# Side-chain replacements in a minibinder against Synechocystis Ycf40

The target was the Ycf40 protein from Synechocystis.

Target sequence: MTSDPITLLVNGDRQIASSPVTLPDFLQNQGFNLRLIAVEYNGEILHRQFWPETQLQNGDRLEVVTIVGGG

Starting minibinder sequence: SENEIDWVEIFKVAKKYRRLVRKIRSGDGGDKEEIIKEIKEALEMLEKFKEKIKKQLDDEDDKEEKIFILNYLENAIEFLKKELKKLEQ

A model of the two together, with the target as the first chain:
Amino acid sequence: MTSDPITLLVNGDRQIASSPVTLPDFLQNQGFNLRLIAVEYNGEILHRQFWPETQLQNGDRLEVVTIVGGG
Amino acid sequence: SENEIDWVEIFKVAKKYRRLVRKIRSGDGGDKEEIIKEIKEALEMLEKFKEKIKKQLDDEDDKEEKIFILNYLENAIEFLKKELKKLEQ
């Protein structure tokens, strides 16, 4: 099984993922509850209607904010 | 639409809140008056956003998400009010 590794910055931490991968698949694999997060993609807050069509590329930067728990 | 959840505003609110909580818990967040100012600004922002989401509950769209968001906001407000009382004593 072969895949092309890509490096992402997720909340400031370097992460390795196997390309091709979409934003929602990556987030789900990282354990995020997609219903309860907001995402900034390369400096722009990305509405969830656009997540399925977003293919992650090497060097992409994600900021993920979780709204569960309040503290 | 005005009945849709404003995820941009949620991102900004949650990020500011989490940064402030880190400052409060670490004790390295700067001087006491600066932290008090930040808490009061965050409370104003959280209360305003809470009222906005409450008005959106009349619409059944995304109601479960809106309830989760309200719980988050209420817990954040309660935490910050308690921390503010401690600092102003």

All structures and outcomes reported here were computed, and none reflects a measured affinity.

## Ile10→Val

The first design carried Ile10→Val in the binder's first helix and ranked better than the starting sequence. Isoleucine had only grazed the target's Ile67, and valine, which is also branched and hydrophobic but one carbon smaller, did the same. The contacts therefore did not explain the gain. This design became the running best.

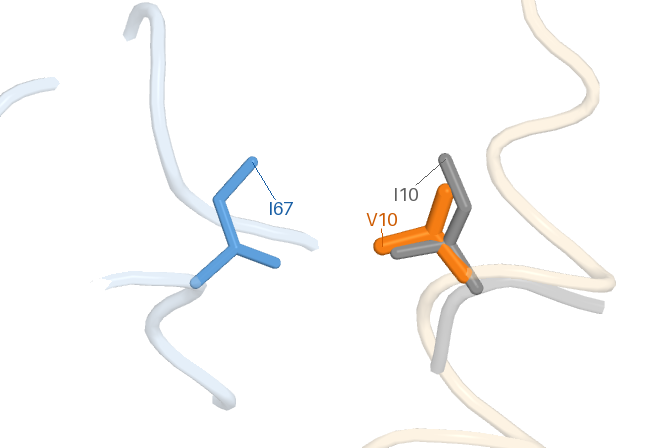
Ile10→Val beside the target's Ile67, with the old side chain in gray, the new one in orange and target residues in blue. Only one of the repeated predictions is pictured each time, with dashes for its possible hydrogen bonds; some don't hold up in repeat predictions, and the text doesn't count them.

## Tyr72→Leu

With Tyr72→Leu in the binder's third helix, predicted affinity was lower than for the running best. The tyrosine had rested against Ile67 and Gly70 in the target's C-terminal tail, whereas the leucine design could not be placed reliably on the target. Glycine leaves its backbone exposed, and a flat ring may cover such a surface better than a shorter, branched side chain. Tyr72 was retained.

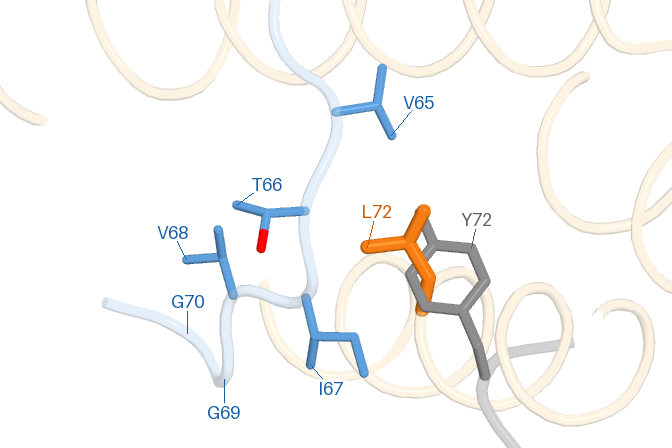
Tyr72→Leu with the target's residues Val65 through Gly70.

## Leu80→Arg

Leu80→Arg, further along the third helix, ranked far worse and was discarded. The leucine had made no lasting contact with the target, yet its replacement left the binding arrangement uncertain. No direct contact accounted for this. One possibility is that Leu80 helped hold the binder's helices together, a role poorly suited to a charged side chain.

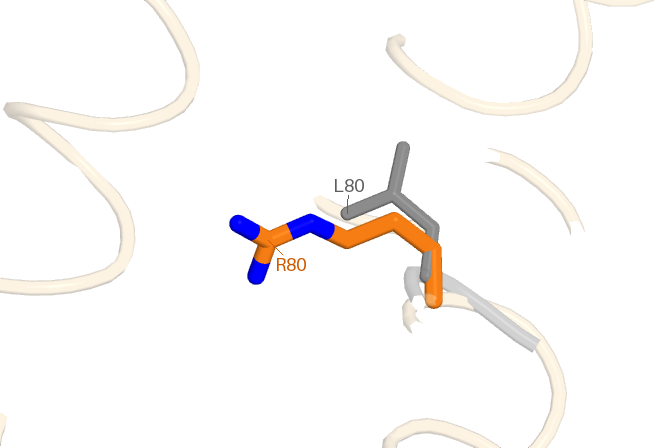
Leu80→Arg laid onto the earlier design's pose, with no target residue near enough to be drawn.

## Lys12→Arg + Tyr72→Met

The pair Lys12→Arg + Tyr72→Met was predicted to diminish binding. In the running best, Lys12 of the first helix lay against the target's Ile45, and Tyr72 covered Ile67 and Gly70. The new design yielded no trustworthy model of the complex. Arginine preserved the positive charge while methionine gave up the aromatic ring, which made position 72 a plausible cause, although the two effects could not be separated. Neither replacement was kept.

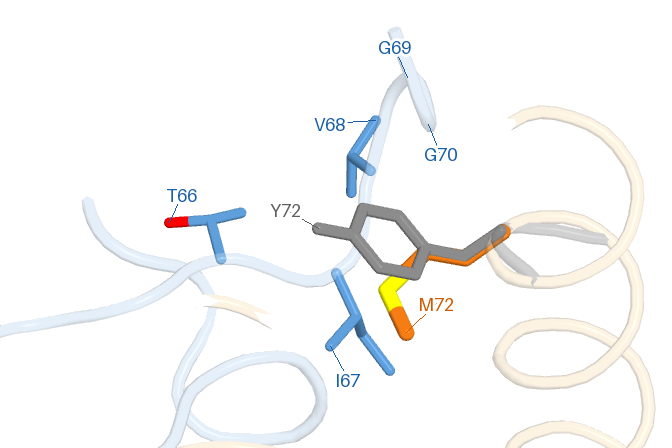
Tyr72→Met laid onto the earlier design's pose, with the target's Thr66 through Gly70.

## Lys54→Glu

Lys54→Glu, in the binder's second helix, left the ranking essentially unchanged. Neither residue made a steady contact with the target, which probably explains why even a reversal of charge mattered so little. The running best kept its lysine.

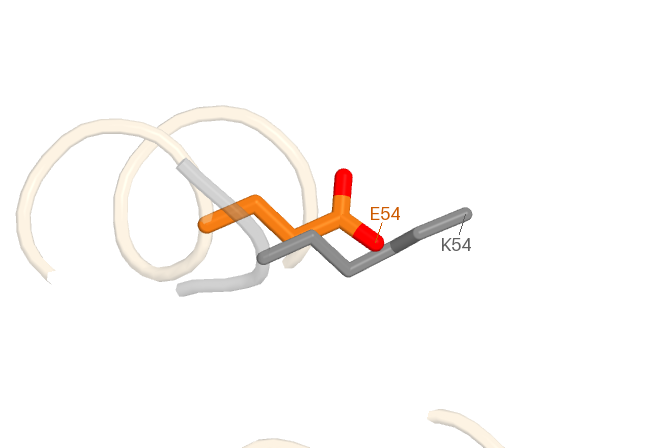
Lys54→Glu, with no target residue close enough to be shown.

## Tyr72→Ile

Predicted affinity was much lower after Tyr72→Ile. The ring that had met the target's Ile67 and Gly70 was gone, and the design had no dependable placement. Taken with the leucine result, this suggested that hydrophobicity alone was insufficient here. Isoleucine branches close to the backbone, which may have made it an even poorer substitute for a broad ring. Tyrosine again stayed.

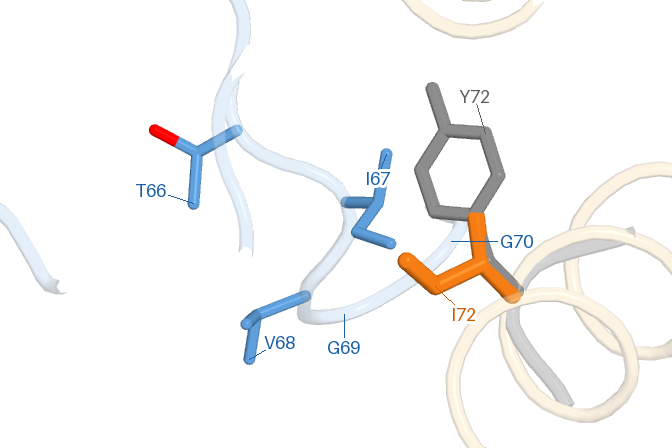
Tyr72→Ile superimposed on the earlier design's pose, alongside the target's Thr66 through Gly70.

## Phe11→Met

The design with Phe11→Met, in the first helix, ranked far worse and was set aside. The binder's Phe11 had sat against Ala38, Val39, Glu40, Glu63 and Val65 on the target's strands, and against Ile45 in a loop. With methionine, the complex could not be modelled with confidence. A flexible chain probably could not fill this site as a rigid ring did.

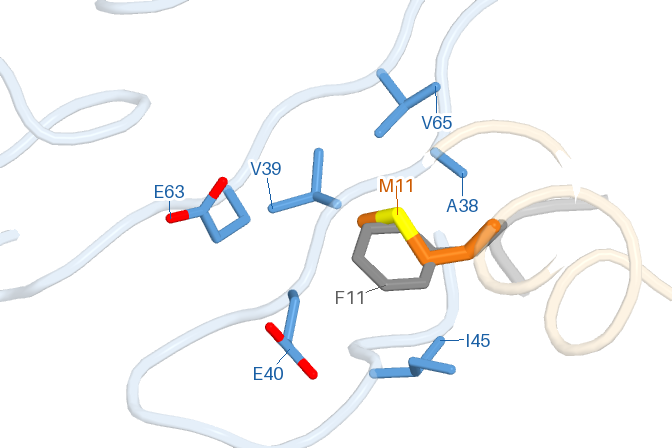
Phe11→Met among the target's Ala38, Val39, Glu40, Ile45, Glu63 and Val65.

## Phe11→Trp + Tyr72→Pro

Together, Phe11→Trp + Tyr72→Pro were predicted to diminish binding greatly. The running best had one ring against the target's strands and another against its tail, and changing both left no reliable arrangement. Tryptophan may have been too bulky for the phenylalanine site, while proline lacks a backbone amide hydrogen and tends to disrupt a helix. Either could have been responsible, and both were dropped.

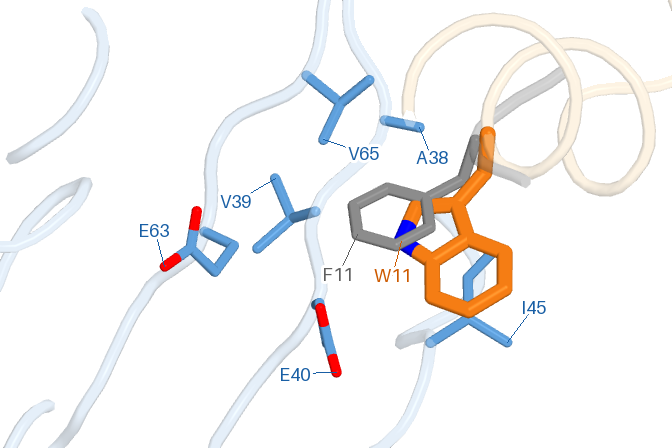
Phe11→Trp with the target's Ala38, Val39, Glu40, Ile45, Glu63 and Val65.

## Lys12→Leu + Ala14→Phe

Lys12→Leu + Ala14→Phe, both in the first helix, ranked better. Leucine kept the lysine's contact with the target's Ile45, offering that hydrophobic residue an uncharged partner. Alanine had reached only the target's Val65, whereas phenylalanine also met Ile67. In the third helix, the binder's Phe68 gained a contact with the target's Ile67, and Tyr72 gained one with Gly69.

Fuller coverage of this nonpolar surface was a likely reason for the improvement, though neither replacement was tested alone. Both joined Val10 in the running best.

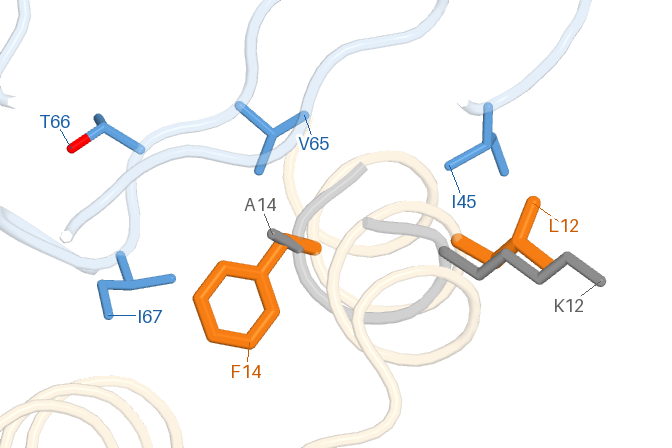
Ala14→Phe and Lys12→Leu beside the target's Ile45, Val65, Thr66 and Ile67.

## Val21→Met

Val21→Met, later in the first helix, was predicted to boost binding and was carried forward. Neither valine nor methionine touched the target consistently, so the contacts offered no explanation. Methionine is generally more compatible with a helix than valine, and the benefit may have arisen within the binder itself.

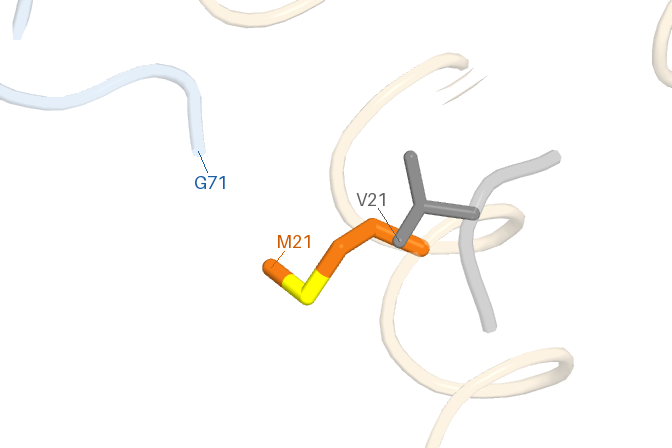
Val21→Met with the target's Gly71.

## Arg18→Gln + Phe68→Trp + Asn71→Tyr

The combination Arg18→Gln + Phe68→Trp + Asn71→Tyr ranked worse than the running best. In the first helix, Arg18 had formed a salt bridge with the target's Glu63 and a hydrogen bond to the backbone of its Val64. Neutral glutamine bonded instead to the backbone of Thr66. In the third helix, Phe68 had lain against the target's Leu36, Ile67 and Val68, but tryptophan met only Arg35. The binder's Asn71 had brushed the target's Gly69, and tyrosine found no steady partner.

Other contacts shifted too. The binder's Val10 and Lys15 settled against the target's Ile67 and Val65, respectively, and its Tyr17 moved from Gly70 to Gly69. Meanwhile, the binder's Leu12 lost Ile45 and its Phe14 lost Val65. Losing the salt bridge and these nonpolar contacts plausibly outweighed the gains, but no single replacement could be blamed. None was kept.

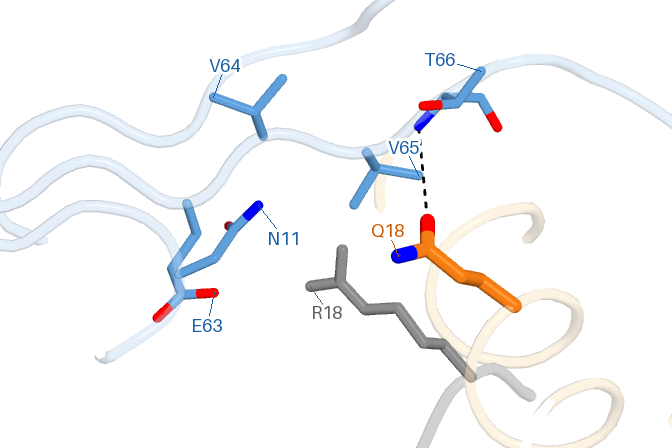
Arg18→Gln with the target's Asn11 and Glu63 through Thr66.

## Phe11→Leu

Predicted affinity fell sharply with Phe11→Leu. The phenylalanine had spanned the target's site from Ala38 and Ile45 to Val65, and leucine, like methionine before it, left the binder without a well-defined position. Both substitutes were hydrophobic, so the size and flat shape of the ring appeared to matter as well. Phe11 remained.

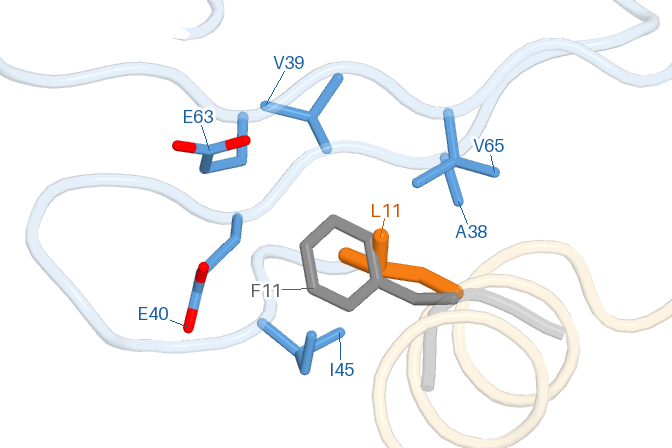
Phe11→Leu surrounded by the target's Ala38, Val39, Glu40, Ile45, Glu63 and Val65.

## Arg25→Lys + Tyr72→Arg + Ala76→Ser

Arg25→Lys + Tyr72→Arg + Ala76→Ser gave a lower predicted affinity and was not adopted. Lys25, in the first helix, preserved the arginine's hydrogen bond to the backbone of the target's Gly71. Tyr72 had by now covered the target's Ile67 through Gly70, but arginine reached only Ile67 and Val68. Ala76, in the third helix, had made a backbone-to-backbone hydrogen bond with the target's Gly70, whereas serine merely skimmed Val68, Gly69 and Gly70.

The binder's Asn75 also exchanged its hydrogen bond to the Gly69 backbone for simple contact, while its Phe14 and Phe68 lost the target's Val65 and Val68, respectively. The binder's Val10 gained contact with Ile67, and its Lys15 with Val65. The pattern suggested a looser hold on the tail, without isolating which replacement caused it.

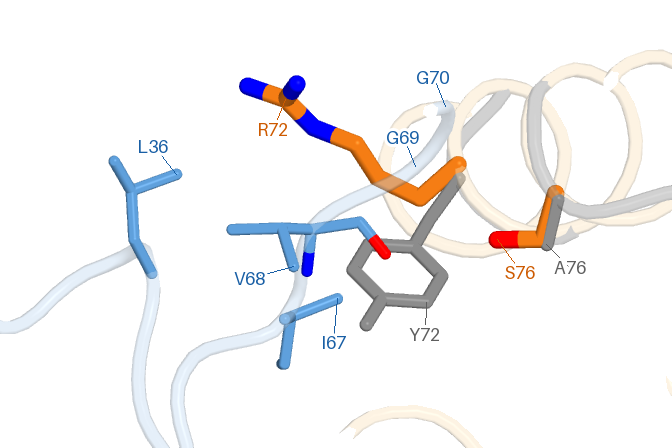
Tyr72→Arg and Ala76→Ser, with the old binder laid onto the new pose, beside the target's Leu36 and Ile67 through Gly70.

## Phe14→Glu + Lys15→Leu

A design bearing Phe14→Glu + Lys15→Leu ranked far worse and was rejected. Phe14 had covered the target's Val65 and Ile67, while neighbouring Lys15 had only lightly touched Glu40, Glu63 and Val65. No reliable complex was obtained afterwards. Placing a carboxylate against nonpolar side chains was the more obvious chemical liability, but leucine may also have contributed.

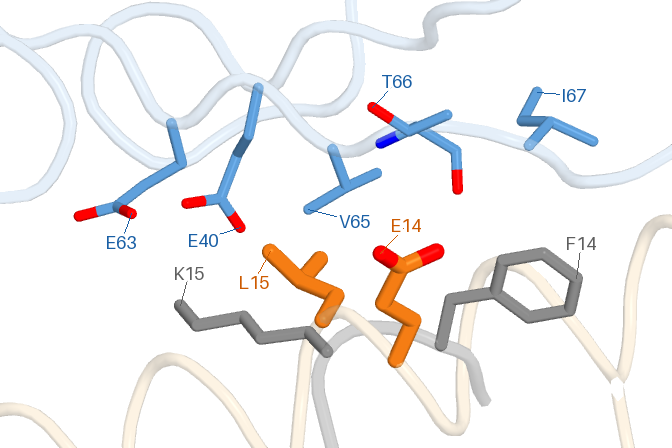
Lys15→Leu and Phe14→Glu near the target's Glu40, Glu63, Val65, Thr66 and Ile67.

## Arg25→Trp

On its own, Arg25→Trp was predicted to diminish binding. Arginine had donated a hydrogen bond to the backbone of the target's terminal Gly71, which tryptophan only grazed. The binder's Tyr17 also lost both its hydrogen bond and its side-chain contact with the target's Gly70, and its Asn75 no longer bonded to Gly69. A long, positively charged donor, as both arginine and lysine were, may have helped position the tail for these other partners. Arg25 was retained.

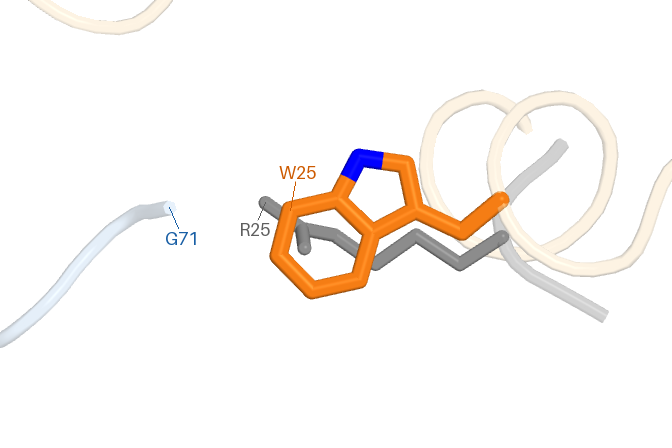
Arg25→Trp beside the target's Gly71.

## Lys15→Asp + Lys32→Arg + Glu83→Asn

With Lys15→Asp + Lys32→Arg + Glu83→Asn, predicted affinity was higher, and the design became the running best. Lys15 had made only slight contact with the target's Glu40, Glu63 and Val65. Aspartate placed a negative charge near Glu63, which would ordinarily be unfavourable. Positions 32 and 83, in the second and third helices, had no steady target contact before or after. The contacts thus did not explain the gain, and it could not be credited to any one replacement.

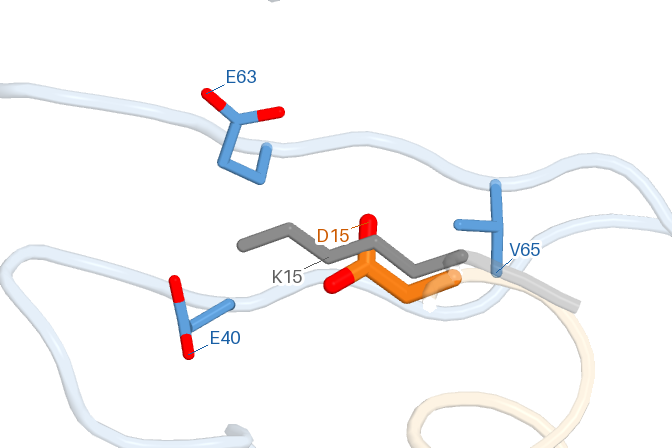
Lys15→Asp with the target's Glu40, Glu63 and Val65.

## The resulting design and the target's preferences

The best design overall carried Ile10→Val + Lys12→Leu + Ala14→Phe + Lys15→Asp + Val21→Met + Lys32→Arg + Glu83→Asn. It ranked far better than the starting minibinder, and its interface was predicted with confidence.

Final sequence: SENEIDWVEVFLVFDKYRRLMRKIRSGDGGDREEIIKEIKEALEMLEKFKEKIKKQLDDEDDKEEKIFILNYLENAIEFLKKNLKKLEQ

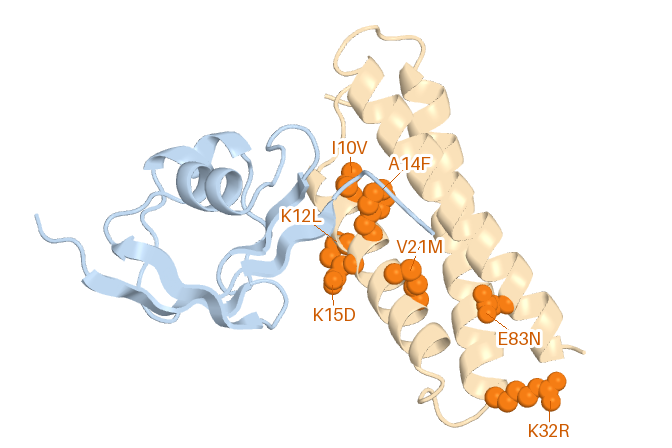
The whole final complex, with the target in pale blue, the binder in pale orange and side chains that differ from the start as orange spheres.

The predictions favoured a first helix that presented a nonpolar face to the target's strands and adjoining loops, centred on phenylalanine at binder position 11. Leu12 against the target's Ile45 and Phe14 against its Val65 and Ile67 were favoured as a pair. The binder's Trp7, Val8 and Ile69 extended this surface but were never varied. Salt bridges bordered it, from the binder's Arg18 to the target's Glu63 and from the binder's untested Glu64 and Glu65 to the target's Arg35.

Along the target's glycine-rich tail, the predictions favoured aromatic cover and backbone hydrogen bonds. The binder's Phe68 and Tyr72 supplied the cover, while its Tyr17, Arg25, Asn75 and Ala76 bonded to the target's Gly69 through Gly71.

The predictions argued against aliphatic substitutes for the rings at binder positions 11 and 72, tryptophan at 25, arginine at 80 and, less certainly, an acidic residue at 14. Above all, they favoured keeping Phe11 and Tyr72 and building nonpolar contact around them without disturbing the hydrogen bonds to the target's tail.